# Reading a nanobody interface, edit by edit

The target was a (2Fe-2S) ferredoxin domain-containing protein from Oscillochloridaceae, possibly just one domain of it. Its site combined loops with parts of helices and strands, presenting hydrophobic side chains, charged groups and exposed backbone.

Target sequence: MGKRDRERGPSIEQVARNGQPCIAVCGGKHCLRAGGGMIQQAAEAAVQEAGLTQAVTVVQTRCQDFCDDGPVLTLVPGMYPYLRLCPVSTRQIVLEHVRDGRPVLEKLHRRMRKRLARKLDLD

Starting nanobody (VHH) sequence: QLQLVESGGGLVQPGGSLRLSCEASGFLLDFSFMGWYRQAPGKQRELVAYITIGGSTNYADSVKGRFTISRDNAKNTVYLQMNSLRPEDTAIYYCAKARGSDMPDSELYWGKGTPVTVSS

The predicted pose of the binder on its target:
Amino acid sequence: MGKRDRERGPSIEQVARNGQPCIAVCGGKHCLRAGGGMIQQAAEAAVQEAGLTQAVTVVQTRCQDFCDDGPVLTLVPGMYPYLRLCPVSTRQIVLEHVRDGRPVLEKLHRRMRKRLARKLDLD
Amino acid sequence: QLQLVESGGGLVQPGGSLRLSCEASGFLLDFSFMGWYRQAPGKQRELVAYITIGGSTNYADSVKGRFTISRDNAKNTVYLQMNSLRPEDTAIYYCAKARGSDMPDSELYWGKGTPVTVSS
């Protein structure tokens, strides 16, 4: 009997300690039920489209503790949690934030959105 | 708007040091490939150093061991520390941001440049 086989992969804390640039897609039960597999596919396609396959990996993690806000991904480094994603917003995040350095504020967790708006002098 | 503004250039004696700065606005440095290029009179612009999204660094052979690229995300600034300067380092130095992962082949955003002259 393989308990926890369905939630394989690193924790978000392990990914953060690793330090490699990545797009950490939440693989917790609630996020997968909300469409996390489609988010992972969209992120992988967008990384290819952006020419970033040698610089950034897409990884699936265990639950990232945003259960009611799925699907979720977090960008590493910087630990930018993006919530309530769909394939379109996932592609937008990869192209605008990962490739171009411009966060997609409306999908960021509220606390991070406030911090970055101040840093970038955005409203 | 996306901007890169270099500073810190000037006239320096051989063997001296300079620190160039490149302040970015309109984007976050911690998810950016950033580089320094230089163009000497009559020559093509050449890569000097770059820093990847993950913070790994790369240097042209001619500057390895003398120059150090670094980044301060709190100040949204990239630096080039230039030590043991030689007359052949004389050039206009440009900060650049890449849009992809393959630095010489990526589309680049350029700064205005800052001149460096190494002369007695």

All structures and outcomes came from comparing computer predictions of the complex, not from measurements. Numbering runs sequentially along each chain and follows no antibody scheme.

## Design 1: p.Leu28Ile/p.Phe31Leu

Relative to the starting binder, p.Leu28Ile/p.Phe31Leu was predicted to strongly disfavor complex formation. In the binder's CDR1, Leu28 had nestled among target Tyr80, Pro103, Leu116, Lys119 and Leu120, while Phe31 had covered target Leu75, Val76, Pro77 and Val98. The variant could not be placed reliably, and neither edit could be blamed individually.

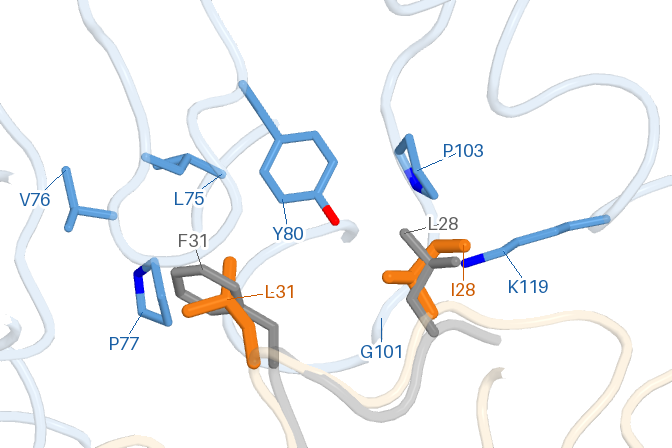
Binder edits p.Leu28Ile/p.Phe31Leu near target Leu75, Pro77, Tyr80 and Pro103, with old side chains gray, new ones orange and target residues blue. Each close-up shows one of several predicted models, with close polar atoms joined by dashes; the discussion ignores those that don't recur across predictions.

## Design 2: p.Phe31Leu

Against the running best, still the start, p.Phe31Leu alone was predicted to make a much poorer binder. Again, no dependable binding arrangement emerged. Leucine is hydrophobic but smaller than phenylalanine, so this background may have needed the ring's broad coverage of the target patch around Leu75.

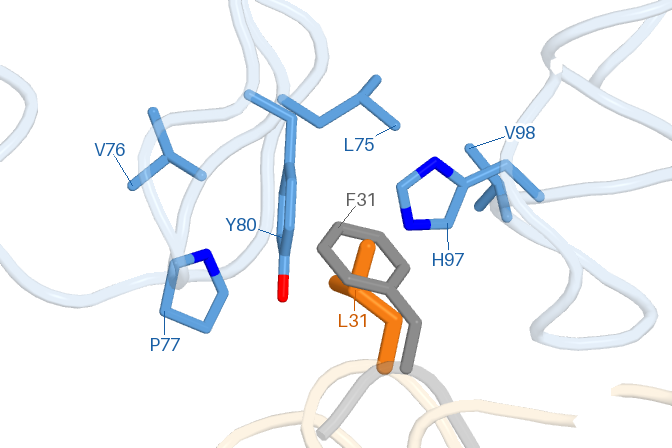
Binder edit p.Phe31Leu beside target Leu75, Val76, Pro77 and Val98.

## Design 3: p.Arg99Pro

With p.Arg99Pro, modelled binding dropped. Binder Arg99, in CDR3, had formed a salt bridge with target Asp100 despite lying near the target's own positive Arg99. Proline made no consistent contact, and hydrogen bonds from binder Lys97 and Ser101 to the target backbone also vanished, suggesting that its rigid ring distorted the loop.

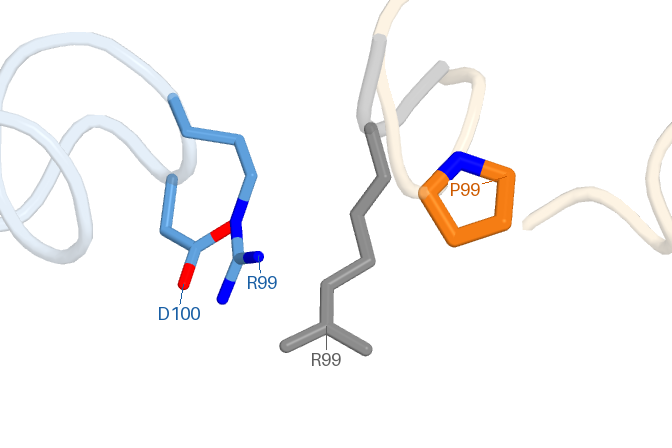
Binder edit p.Arg99Pro with target Arg99 and Asp100.

## Design 4: p.Phe31Thr

The edit p.Phe31Thr was expected to lower affinity sharply. The complex became too uncertain to read contacts from. Short, polar threonine was probably a poor substitute for a ring lying against target Leu75, Val76, Pro77 and Val98.

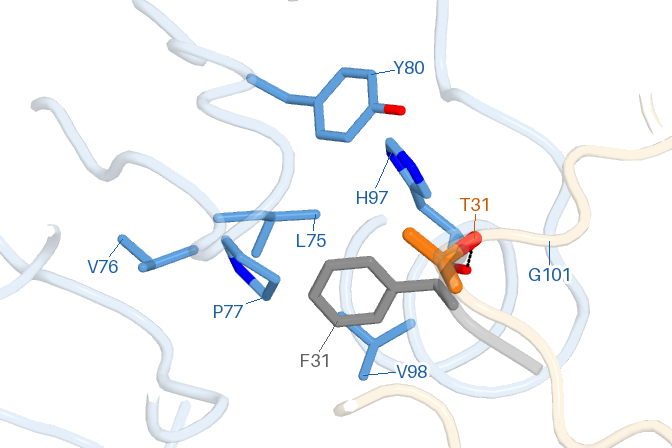
Binder edit p.Phe31Thr near target Leu75, Val76, Pro77 and Val98.

## Design 5: p.Gly54Ala

Relative to the running best, p.Gly54Ala seemed in the prediction to favor complex formation, and it was carried forward. Gly54, in the binder's CDR2, had only grazed target Pro21, whereas alanine rested against it. The added methyl group plausibly supplied a little hydrophobic contact with the proline ring.

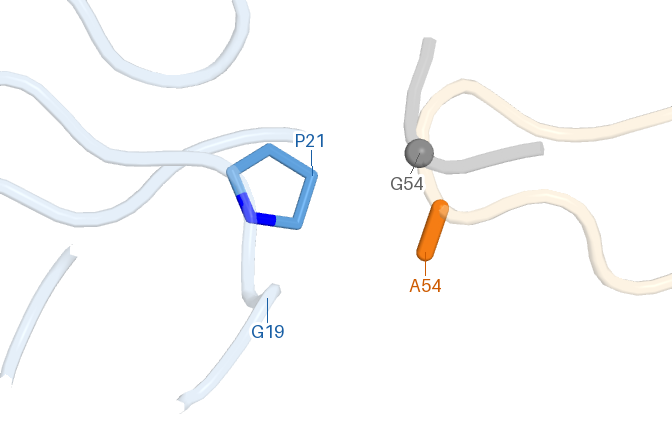
Binder edit p.Gly54Ala with target Gly19 and Pro21.

## Design 6: p.Phe31Leu

Against the running best, now carrying Ala54, p.Phe31Leu was predicted to leave a far poorer binder. Here the ring had reached target Val56 as well as the Leu75 patch, and without it the nanobody found no convincing placement. Ala54 apparently could not compensate.

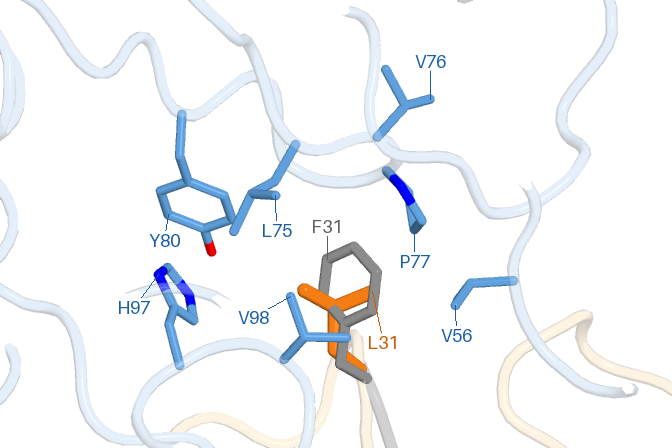
Binder edit p.Phe31Leu near target Val56, Leu75, Pro77 and Val98.

## Design 7: p.Phe27Lys

Given p.Phe27Lys, computed binding fell steeply. Binder Phe27, in CDR1, had leaned on target Gly101, and the lysine variant had no trustworthy docked position. That modest contact hardly explained so large a loss, although the ring may also have supported the loop's shape.

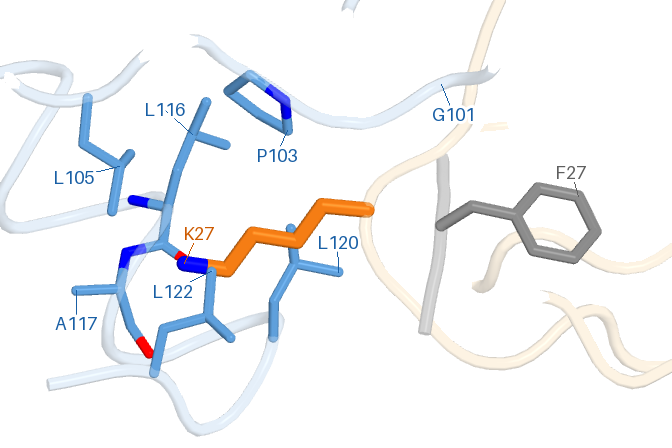
Binder edit p.Phe27Lys, overlaid on the earlier design's pose, with target Gly101, Pro103, Leu116 and Leu120.

## Design 8: p.Ile53Ala

The edit p.Ile53Ala was expected to raise affinity, and it joined Ala54 in the running best. In CDR2, Ile53 had touched target Pro21 and Pro77, while alanine kept only Pro21. Elsewhere, binder Leu28 gained contact with target Gly101, binder Phe31 with target Pro21, and binder Phe33 with target Gln54, although framework Asn73 lost its hydrogen bond to target Lys119. A smaller side chain may have let CDR1 settle closer.

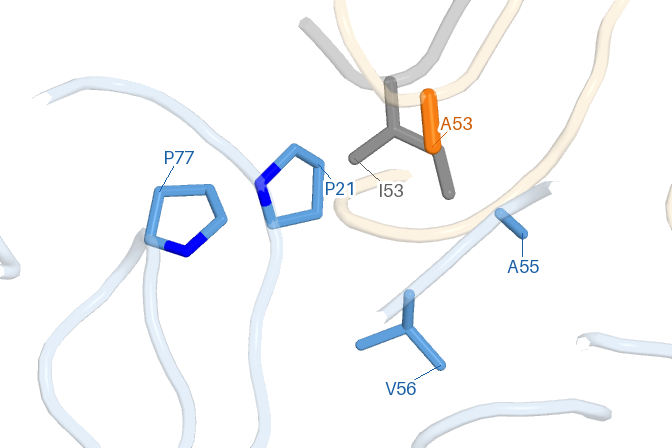
Binder edit p.Ile53Ala with target Pro21, Ala55, Val56 and Pro77.

## Design 9: p.Arg99Tyr

Relative to the running best, p.Arg99Tyr was predicted to disfavor complex formation. Tyrosine merely brushed target Ala50, Leu52, Arg99 and Asp100. Like proline, it gave up the salt bridge to Asp100, an attraction that seemed to outweigh any repulsion between the two arginines.

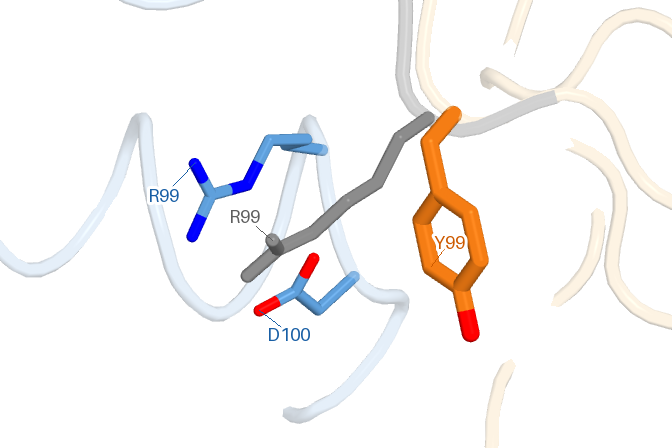
Binder edit p.Arg99Tyr beside target Arg99 and Asp100.

## Design 10: p.Phe31Leu

Against the running best, with Ala53 and Ala54 in place, p.Phe31Leu was predicted to leave binding about unchanged, and it was not kept. Leucine held target Leu75 and Pro77 but lost Pro21, Val76 and Val98, while binder Phe33 parted from target Gln54.

This variant differed from design 6 only at position 53, so Ala53 apparently made the ring dispensable. The cost of an edit can depend heavily on a neighboring loop.

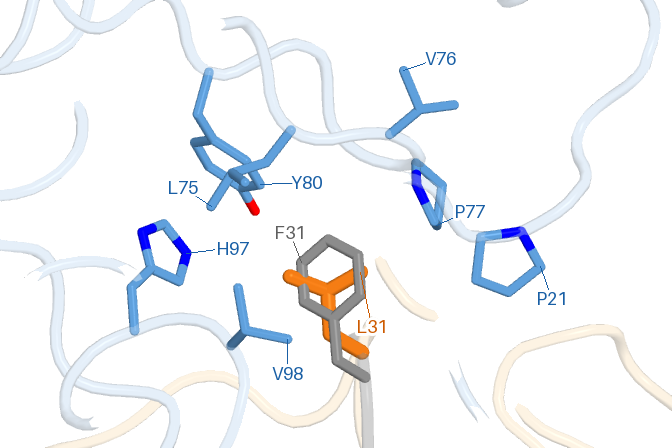
Binder edit p.Phe31Leu with target Pro21, Leu75, Pro77 and Val98.

## Design 11: p.Leu28Ile/p.Ser101Ala

With p.Leu28Ile/p.Ser101Ala, predicted binding declined. Isoleucine, which branches nearer the backbone, preserved the main-chain hydrogen bond to target Gly101 but lost target Tyr80, His97 and Leu116. In CDR3, Ala101 touched only target Ala55, giving up serine's hydrogen bonds to target Gly51 and Gln54. Either edit, or both, could have been responsible.

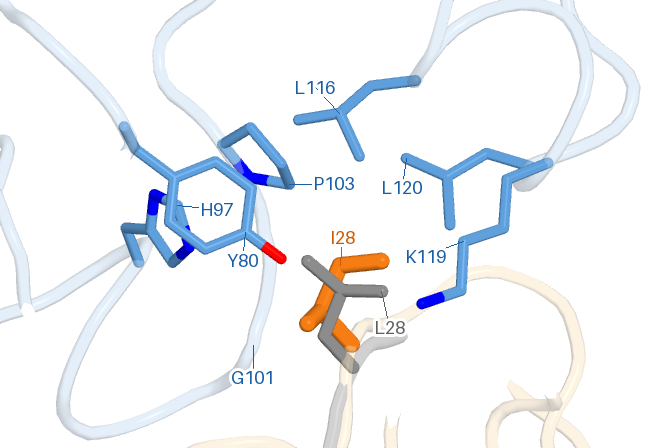
Binder edit p.Leu28Ile among target Tyr80, Gly101, Pro103 and Leu116.

## Design 12: p.Phe31Met

The edit p.Phe31Met was expected to leave affinity roughly intact, and the running best stood. Methionine retained target Leu75 and Val98 from the ring's footprint, and binder Phe33 again lost target Gln54. With Ala53 present, partial hydrophobic coverage seemed sufficient.

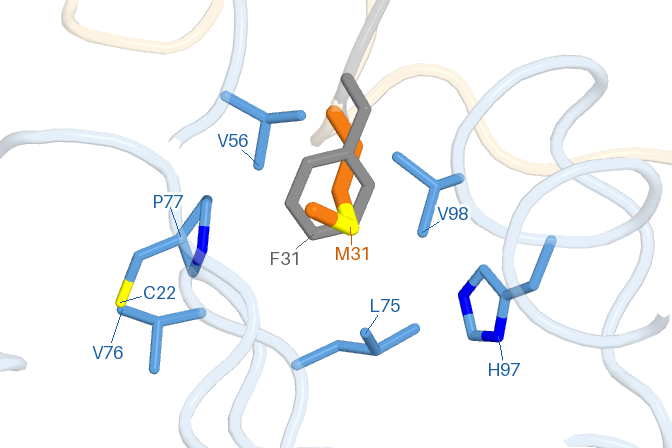
Binder edit p.Phe31Met near target Val56, Leu75, Pro77 and Val98.

## Design 13: p.Ala53Trp/p.Lys97Arg

Relative to the running best, p.Ala53Trp/p.Lys97Arg was computed to heavily disfavor complex formation. In CDR3, Arg97 reproduced lysine's contacts with target Asp100 and the backbone of target Arg99. Trp53 extended beyond target Pro21 to Ala55, Val56 and Val98, and binder Asn73 regained its bond to target Lys119.

However, binder Phe33 lost target Gln54 and Ala55, and binder Ala54 lost target Pro21. Crowding by tryptophan would fit the earlier preference for alanine over isoleucine, but neither edit was tested alone.

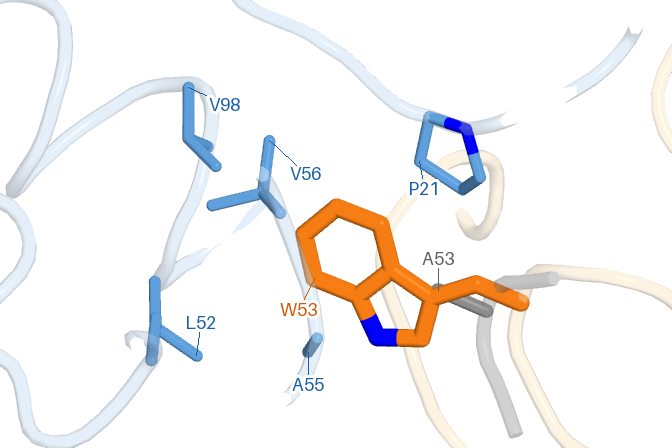
Binder edit p.Ala53Trp with target Pro21, Ala55, Val56 and Val98.

## Design 14: p.Phe31Leu/p.Ser101Asp

Against the running best, p.Phe31Leu/p.Ser101Asp was predicted to make a better binder, and both edits were carried forward. Leu31 again touched target Leu75 and Pro77. Asp101 kept the main-chain bond to target Gly51, while its side chain bonded to the backbone of target Thr53 and Gln54, where serine's had reached Gly51 and Gln54.

Because p.Phe31Leu alone had been neutral in design 10, the gain pointed to aspartate. Its carboxylate probably suited the backbone NH groups of this target loop.

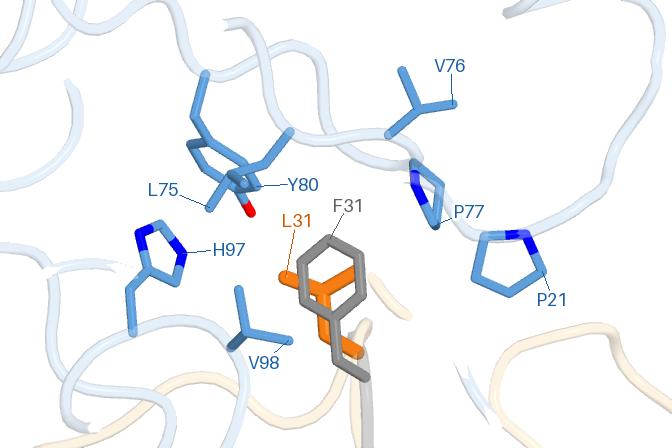
Binder edit p.Phe31Leu beside target Pro21, Leu75, Pro77 and Tyr80.

## Design 15: p.Asp30Met

Given p.Asp30Met, modelled binding dropped far below that of the running best. Binder Asp30, in CDR1, had lain against target Tyr80 and hydrogen-bonded to it. Methionine lacks the carboxylate for that bond, which may be why no reliable complex emerged.

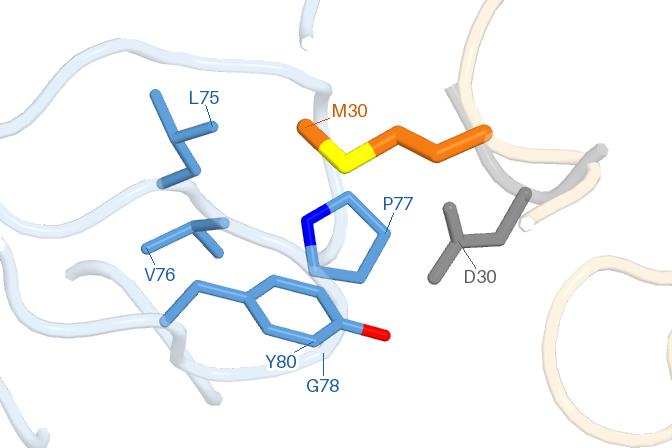
Binder edit p.Asp30Met near target Pro77, Gly78 and Tyr80.

## Design 16: p.Gly100Leu

The edit p.Gly100Leu was expected to lower affinity greatly. Binder Gly100, in CDR3, had skimmed target Gly51 and Leu52, and the variant's position on the target was uncertain. Such faint contacts explained little; perhaps leucine lacked room, or the loop needed glycine's flexibility.

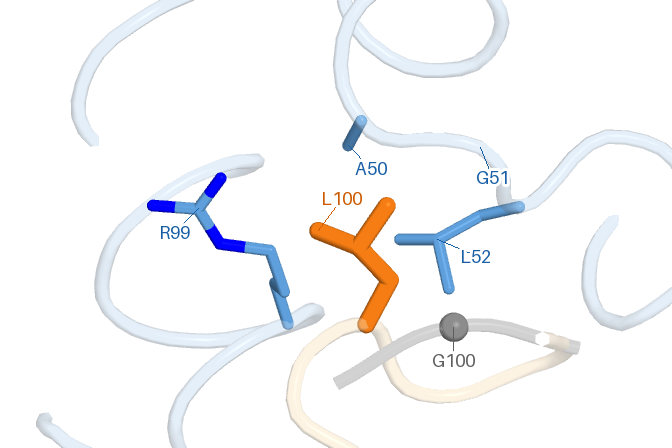
Binder edit p.Gly100Leu, overlaid on the earlier design's pose, with target Ala50, Gly51, Leu52 and Arg99.

## What this target wants from a binder

Design 14 ranked best overall, carrying p.Phe31Leu/p.Ile53Ala/p.Gly54Ala/p.Ser101Asp. It was predicted to bind far better than the start, through a confidently modelled interface.

Final sequence: QLQLVESGGGLVQPGGSLRLSCEASGFLLDLSFMGWYRQAPGKQRELVAYITAAGSTNYADSVKGRFTISRDNAKNTVYLQMNSLRPEDTAIYYCAKARGDDMPDSELYWGKGTPVTVSS

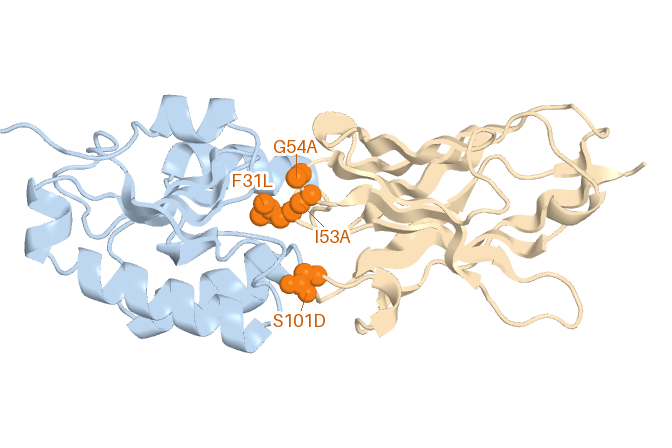
The final complex, with the target pale blue, the binder pale orange and side chains that differ from the start as orange spheres.

In CDR1, the predictions favored keeping aromatic Phe27, Leu28 against the target's hydrophobic surface around Pro103, and Asp30 as a hydrogen-bond partner for target Tyr80. Position 31 suited a sizeable hydrophobic residue facing target Leu75, with phenylalanine, leucine and methionine comparable once Ala53 was present. In CDR2, they favored small alanines at 53 and 54 against target Pro21. In CDR3, they favored Arg99 for its salt bridge to target Asp100, glycine at 100, and Asp101 to engage the target's loop backbone.

The predictions argued against lysine at binder position 27, methionine at 30, uncharged replacements at 99, and bulk at 53 or 100. They also disfavored giving up the Phe31 ring while Ile53 remained, so those two positions are best judged together.